User: How does a binder grip a surface that mixes greasy side chains, exposed backbone and charges, when every polar group it covers has to give up water? My target is the ribosomal protein L7Ae-like protein from Bacillales, and my binder is a nanobody.

Target: MSYEKVKQAKHLSIGLKQTLKAIEQNLAQEIIIAKDADKRLTSKVIQFGAEKNLIVTYVDSMKQLGKASGIEVGAAAVAILKD

Starting nanobody: EVQLVESGGGLVQAGGSLRLSCAASGFTSPPSQMTWYRQAPGKEREWVAAILELDETAYADSVKGRFTISRDNSKNTVYLQMNSLKPEDTAVYYCNVQFLDSSGIRHNYWGQGTQVTVSS

In silico complex, binder last:
């Protein structure tokens, strides 16, 4: 479900730093985090998302999230951006 | 329909403790994201703590180490244990619940709030 939403998204921010930037700039509408990512790194994404009252959803793996995002490496987090 | 009922607020002296509860009902599945916010008079509402679908928790810096969020999925209830309370914690505390339905649509619900007053 969430992998398909990422594949179909018109605009994404891919990766931890880019997701945090998108949240800070009010560009994000939904946040996706990989379950196998380092919790210490993803905790900031959760905090920033909650501060903006954004929903956070989980997917199983960084590898699959990266693939769904169209990159050849894993992604710990992705933001689906507002149109 | 979804209903959120906060309880546990009250008047307490600085250094004291309170435990807030938010009972959620009417969900088709367990709530995935439950969050506490607070709003002091004349101020913007601020985020306090969140618990997500993997029981991952996050806290605002101002409450970290003093507040603990938890939940009981069998009761669809989220708790906020507030220790070492300060006058600055005085606010109306709001429960917030979010989930995505089977069609992928975001639902976002707010409780009515419970007053916490910390006297010096």
């Amino acid at each position: 479900m969430s992998y398909e939403k990422v594949k179909q998204a018109k605009h994404l921010s891919i990766g931890l730093k880019q997701t945090l930037k998108a949240i800070e700039q009010n560009l994000a509408q939904e946040i996706i985090i990989a379950k196998d990512a380092d919790k210490r790194l993803t905790s900031k994404v959760i905090q920033f998302g909650a501060e903006k009252n954004l929903i956070v959803t989980y997917v199983d793996s960084m590898k699959q999230l990266g693939k769904a995002s169209g990159i050849e490496v894993g992604a710990a987090a992705v933001a689906i951006l507002k149109d | 329909e979804v209903q959120l009922v906060e309880s546990g607020g009250g008047l307490v002296q600085a250094g004291g403790s309170l435990r807030l509860s938010c009972a959620a009902s009417g969900f088709t599945s367990p709530p995935s994201q439950m969050t506490w916010y607070r709003q002091a008079p004349g101020k913007e509402r601020e985020w306090v703590a969140a618990i997500l679908e993997l029981d991952e928790t996050a806290y605002a810096d101002s409450v970290k180490g003093r507040f603990t969020i938890s939940r009981d999925n069998s009761k669809n209830t989220v708790y906020l244990q507030m220790n070492s309370l300060k006058p600055e914690d005085t606010a109306v505390y709001y429960c917030n619940v979010q989930f995505l339905d089977s069609s992928g649509i975001r639902h976002n619900y707010w409780g009515q709030g419970t007053q916490v007053t910390v006297s010096s």

Model: It has to match each part of that surface in shape and chemistry. All structures and outcomes here are computed, and none is backed by experiment. Residues are numbered sequentially along each chain, not by an antibody scheme.

User: Should glutamate in place of Leu100, in the binder's CDR3, bind worse than the starting design?

Model: No, it is predicted to bind about the same. Leu100 rests against target Ile55 and Thr57. Glutamate trades that for a salt bridge to target Lys5 but sits near the like-charged target Glu30, so gains and losses may cancel. Leucine stays.

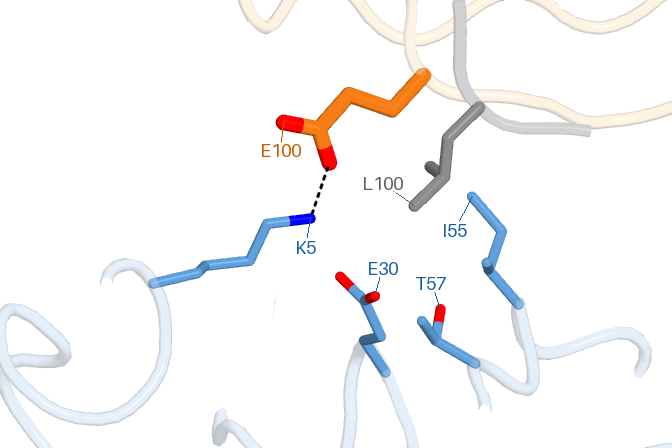
Glutamate in place of Leu100, with the old side chain gray, the new one orange, and target Lys5, Glu30, Ile55 and Thr57 blue. Each close-up shows one of several predicted models, with close polar atoms joined by dashes; the text follows the consensus of the predictions, so the two can differ.

User: Would you keep or drop asparagine in place of Gln33, in CDR1?

Model: Drop it; predicted binding suffers. Gln33 hydrogen-bonds to the backbone of target Leu54 and Val56 and lies against target Ile55. Asparagine has the same amide but only grazes Val56, apparently too short to reach.

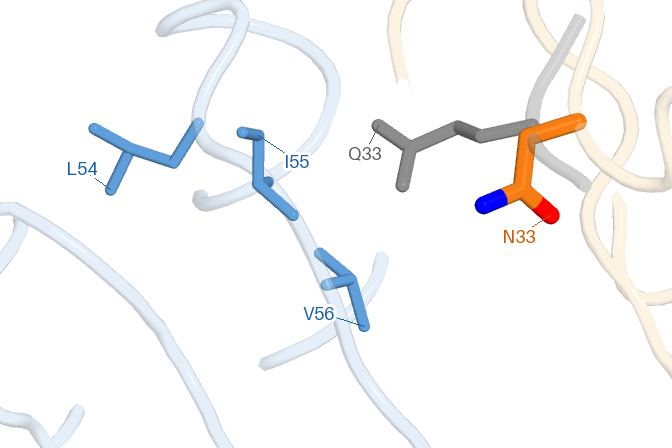
Asparagine in place of Gln33, with target Leu54, Ile55 and Val56.

User: Should I expect arginine in place of Leu52, in CDR2, to boost binding?

Model: No, expect a steep decline. Leu52 nestles against target Ile46, Val56 and Tyr58, while the variant has no reliable modelled pose. This hydrophobic patch probably cannot compensate a buried charge.

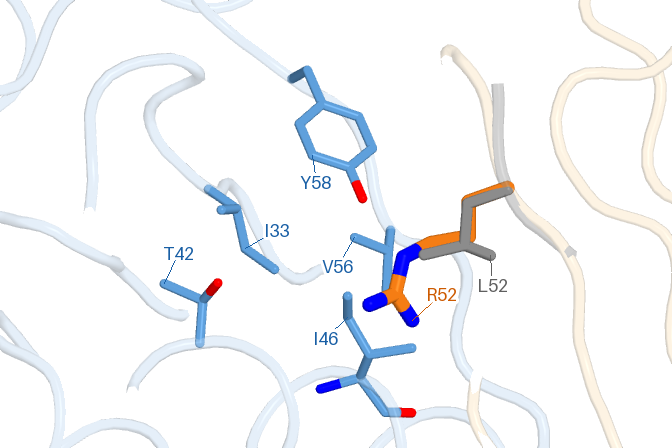
Arginine in place of Leu52, with target Ile46, Val56 and Tyr58.

User: Does binding survive lysine in place of Leu100?

Model: Yes, it is predicted to be intact, though no better, so leucine stays. Lysine gives up the packing on target Ile55 and Thr57 and mirrors glutamate, pairing with target Glu30 while approaching target Lys5. Either charge finds both a partner and a repelling neighbour.

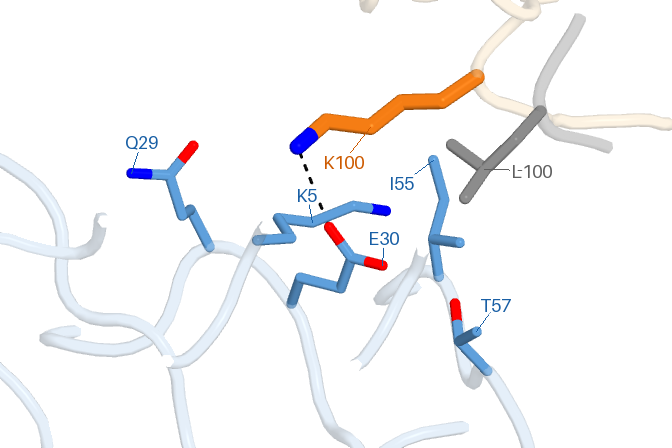
Lysine in place of Leu100, with target Lys5, Glu30, Ile55 and Thr57.

User: Should tyrosine in place of Gln33 bind worse than the best design so far?

Model: Yes, far worse in the prediction. No trustworthy pose emerges. The ring is plausibly too bulky and cannot reproduce glutamine's hydrogen bonds to the target backbone.

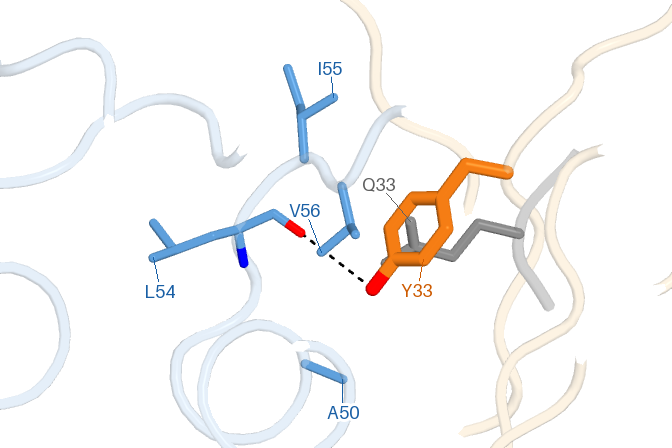
Tyrosine in place of Gln33, with target Ala50, Leu54, Ile55 and Val56.

User: Is tyrosine in place of Arg106, in CDR3, one to keep?

Model: No, drop it; computed binding weakens. Both side chains lean on target Ile55, but only arginine hydrogen-bonds to the backbone of target Asn53. Its long, flexible hydrogen-bond donor seems the better fit.

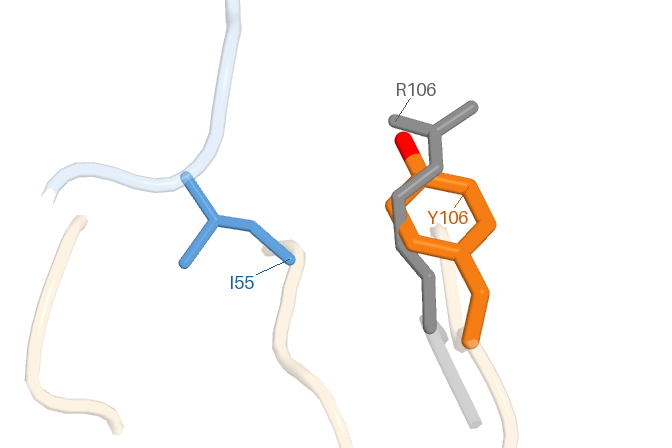
Tyrosine in place of Arg106, with target Ile55.

User: Is a boost likely from proline in place of Glu56, in CDR2?

Model: No, expect a decline. Glu56 forms a salt bridge with target Lys39 and also touches target Ile46 and Tyr58. Proline retains only Tyr58, so lost charge and reach may both contribute.

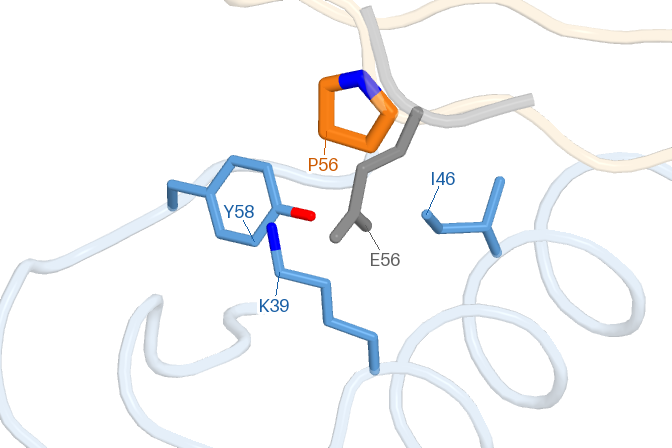
Proline in place of Glu56, with target Lys39, Ile46 and Tyr58.

User: Does binding hold up with phenylalanine in place of Leu100?

Model: Yes, and it is predicted to improve, making this the best design so far. The ring keeps target Ile55 and exchanges target Thr57 for Glu30. A broad, uncharged face probably suits this spot between opposite charges. Binder Trp47 and Tyr59 also gain hydrogen bonds, but they do so with glutamate and lysine too, so those alone cannot explain it.

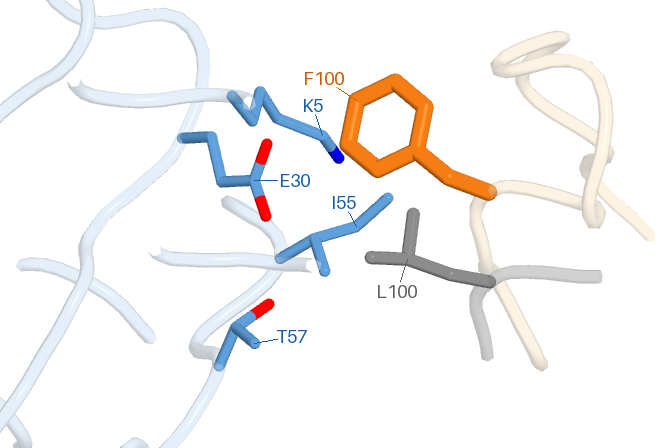
Phenylalanine in place of Leu100, with target Lys5, Glu30, Ile55 and Thr57.

User: With Phe100 carried forward, should asparagine in place of Gln98, in CDR3, bind worse?

Model: No, about the same is predicted, and glutamine stays. The shorter amide loses a hydrogen bond to the side chain of target Asn53 but still reaches its backbone and target Ile55, which seems sufficient.

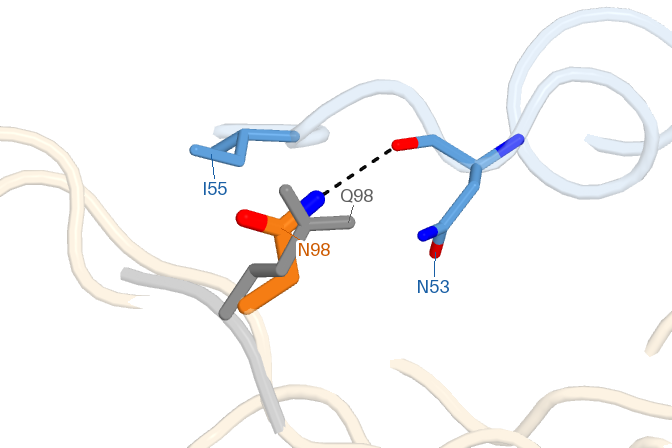
Asparagine in place of Gln98, with target Asn53 and Ile55.

User: Would you keep asparagine in place of Glu56?

Model: Drop it; modelled binding suffers. Asparagine still touches target Ile46 and adds a hydrogen bond to target Tyr58, but like proline it forfeits the salt bridge to target Lys39. That suggests an acid is useful here.

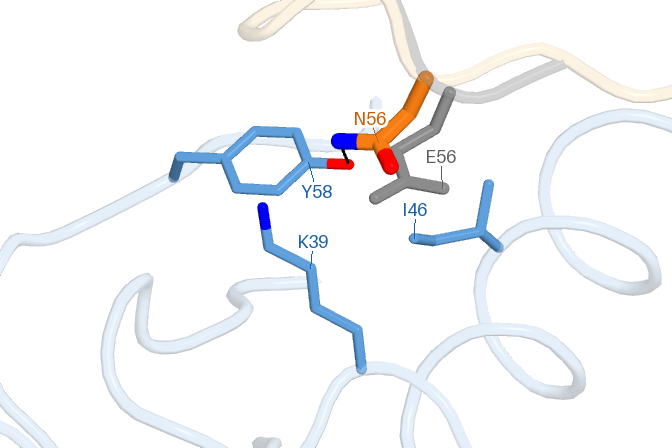
Asparagine in place of Glu56, with target Lys39, Ile46 and Tyr58.

User: Should I expect leucine in place of Ala58, in CDR2, to strengthen binding?

Model: No, expect no change, so alanine stays. Alanine touches Gln47 on a target helix, and leucine extends to Ile46 as well. However, binder Leu52 loses Ile46, so the packing may simply change hands.

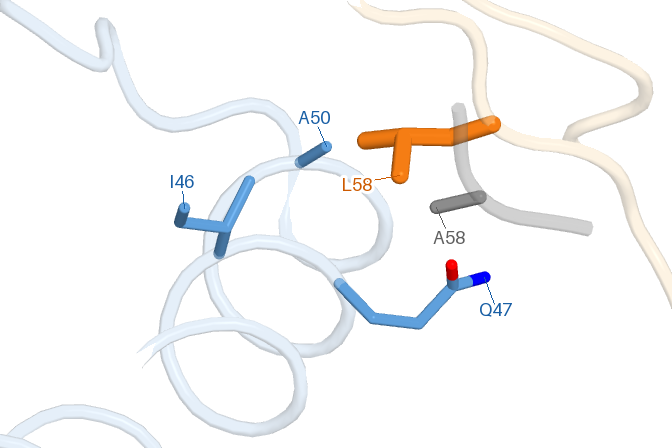
Leucine in place of Ala58, with target Ile46, Gln47 and Ala50.

User: Does binding survive lysine in place of the binder's Leu54, in CDR2?

Model: No, it is predicted to weaken sharply. Leucine lies against target Lys35 and Tyr58, whereas lysine abandons both for a salt bridge with target Asp60. Binder Gln33 also loses a backbone hydrogen bond. An exposed ion pair is probably poor payment for those losses.

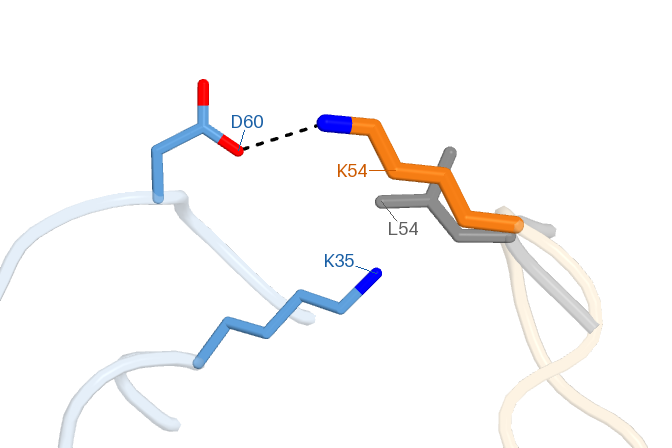
Lysine in place of binder Leu54, with target Lys35 and Asp60.

User: Should tyrosine in place of Leu52 bind worse than the best design so far?

Model: No, it is predicted to bind better and becomes the best design so far. Tyrosine preserves the contacts with target Ile46, Val56 and Tyr58, reaches target Ala50 and hydrogen-bonds to its backbone. Fuller coverage of the patch seems to outweigh the loss of binder Glu56's salt bridge in this model.

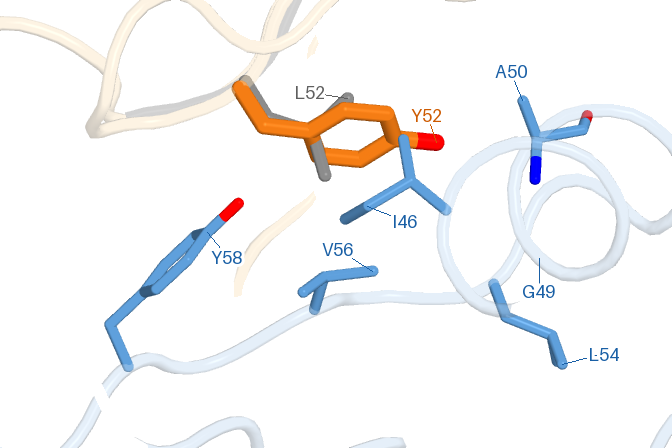
Tyrosine in place of Leu52, with target Ile46, Ala50, Val56 and Tyr58.

User: Now that the binder carries Tyr52 and Phe100, would you keep or drop aspartate in place of Tyr52?

Model: Drop it; predicted binding suffers badly. The model yields no dependable pose. Aspartate removes the ring and presumably pushes a charge against the nonpolar target Ile46 and Val56.

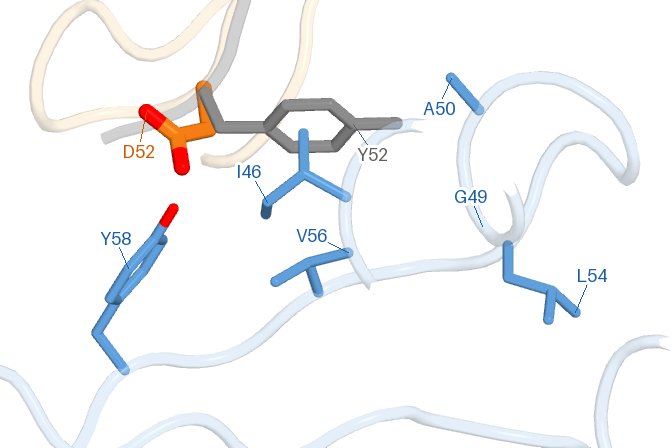
Aspartate in place of Tyr52, with target Ile46, Ala50, Val56 and Tyr58.

User: Should asparagine in place of the binder's Leu54 boost binding?

Model: No, expect a decline. Asparagine loses target Tyr58 and merely brushes target Lys35. Taken with the lysine trial, this suggests the position needs nonpolar bulk against that ring and the hydrocarbon stretch of Lys35.

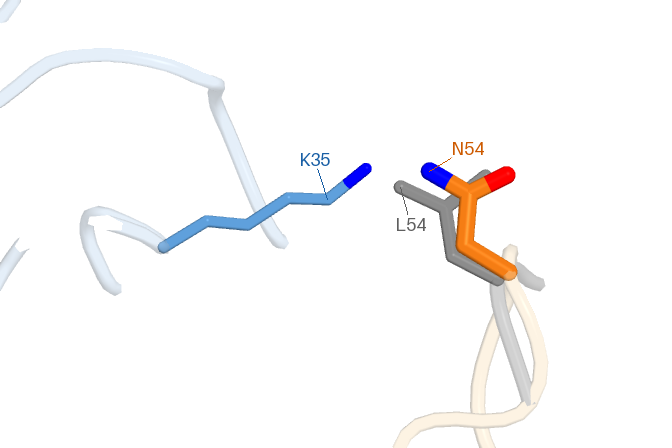
Asparagine in place of binder Leu54, with target Lys35.

User: Does binding survive asparagine in place of Glu53, in CDR2?

Model: Yes, and the prediction improves, so this is now the best design so far. Glutamate pairs with target Lys35 and touches target Tyr58. Asparagine gives up the salt bridge, stays against Tyr58 and hydrogen-bonds to its backbone. Satisfying the strand's backbone may be worth more than the ion pair, though binder Tyr37 and Trp47 also shift their contacts.

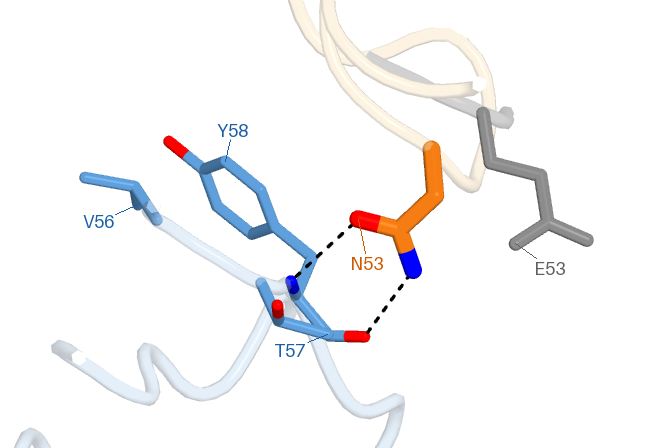
Asparagine in place of Glu53, with target Val56, Thr57 and Tyr58.

User: Should tyrosine in place of the binder's new Asn53 bind worse?

Model: Yes, it is expected to bind worse, so asparagine stays. The ring touches target Lys35 and Tyr58 but loses the hydrogen bond to the Tyr58 backbone, supporting the idea that this bond matters more than bulk.

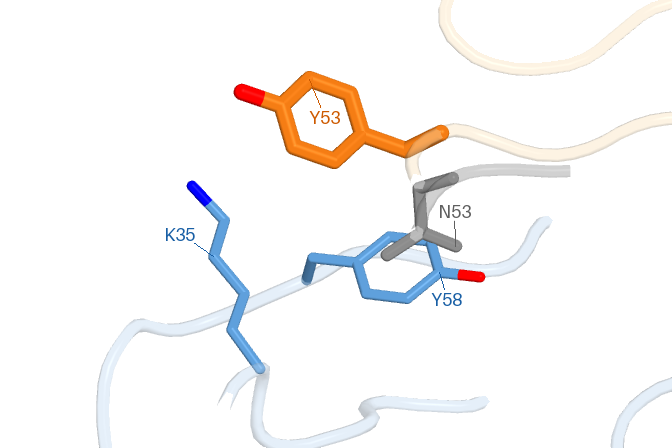
Tyrosine in place of binder Asn53, with target Lys35 and Tyr58.

User: Would you keep or drop tryptophan in place of Phe99, in CDR3?

Model: Either way; predicted binding doesn't shift, and phenylalanine remains. Both rings only skim target Ile55, so the larger one probably has little to engage.

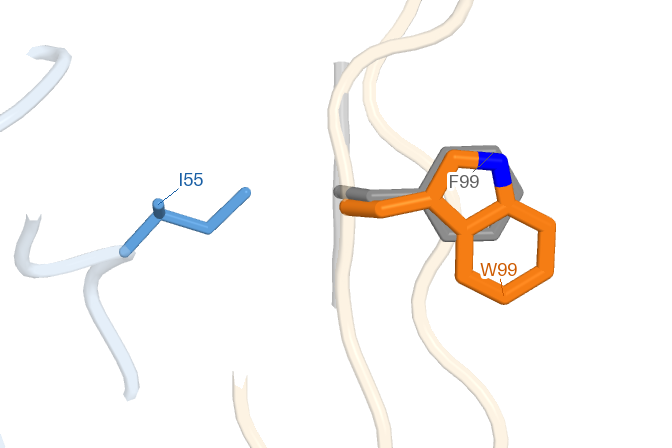
Tryptophan in place of Phe99, with target Ile55.

User: Should I expect a boost from glutamate in place of Tyr52?

Model: No, expect a large decline. Tyrosine covers target Ile46, Val56 and Tyr58, while glutamate gives no convincing pose. As with arginine and aspartate, burying a charge is the likely problem.

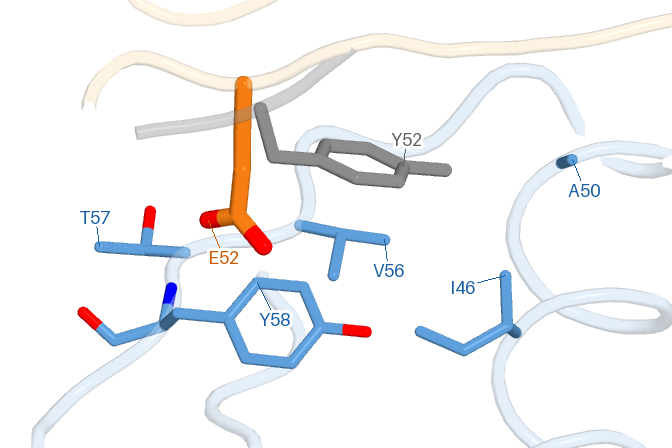
Glutamate in place of Tyr52, with target Ile46, Ala50, Val56 and Tyr58.

User: Which design is best overall?

Model: The one with three substitutions: tyrosine in place of Leu52, asparagine in place of Glu53 and phenylalanine in place of Leu100. It is predicted to bind far better than the starting nanobody, with a confidently modelled interface.

Final nanobody: EVQLVESGGGLVQAGGSLRLSCAASGFTSPPSQMTWYRQAPGKEREWVAAIYNLDETAYADSVKGRFTISRDNSKNTVYLQMNSLKPEDTAVYYCNVQFFDSSGIRHNYWGQGTQVTVSS

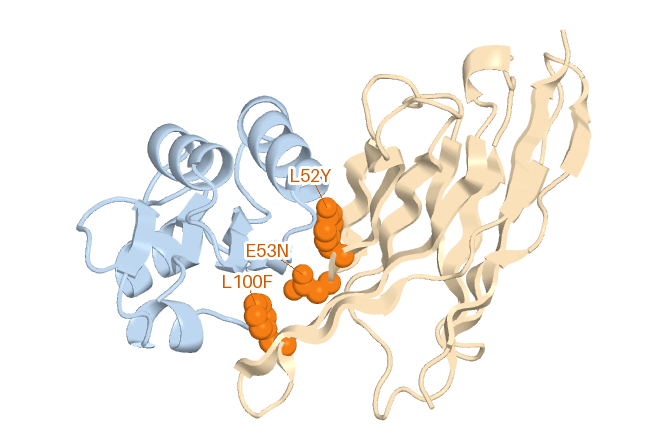
The final complex, with the target pale blue, the binder pale orange and the side chains that differ from the start as orange spheres.

User: What does this target want from a binder?

Model: The predictions favor an aromatic ring at binder position 52, covering target Ile46, Val56 and Tyr58. Tyrosine's hydrogen bond to target Ala50 is absent from the final model, so its packing looks like the lasting benefit. They also favor leucine at 54 against target Lys35 and Tyr58, and phenylalanine at 100 over target Ile55 and Glu30.

Around that packing, they favor polar side chains that reach the target's backbone: glutamine at 33, asparagine at 53 and arginine at 106. Glutamate at 56 suits target Lys35 and Lys39, while positions 58, 98 and 99 tolerate the substitutions tried.

They argue against either charge at 52, polar replacements at 54, a shorter or bulkier residue at 33, tyrosine at 53 or 106, and removing the acid at 56. A new salt bridge that costs existing packing brings no predicted gain in these trials.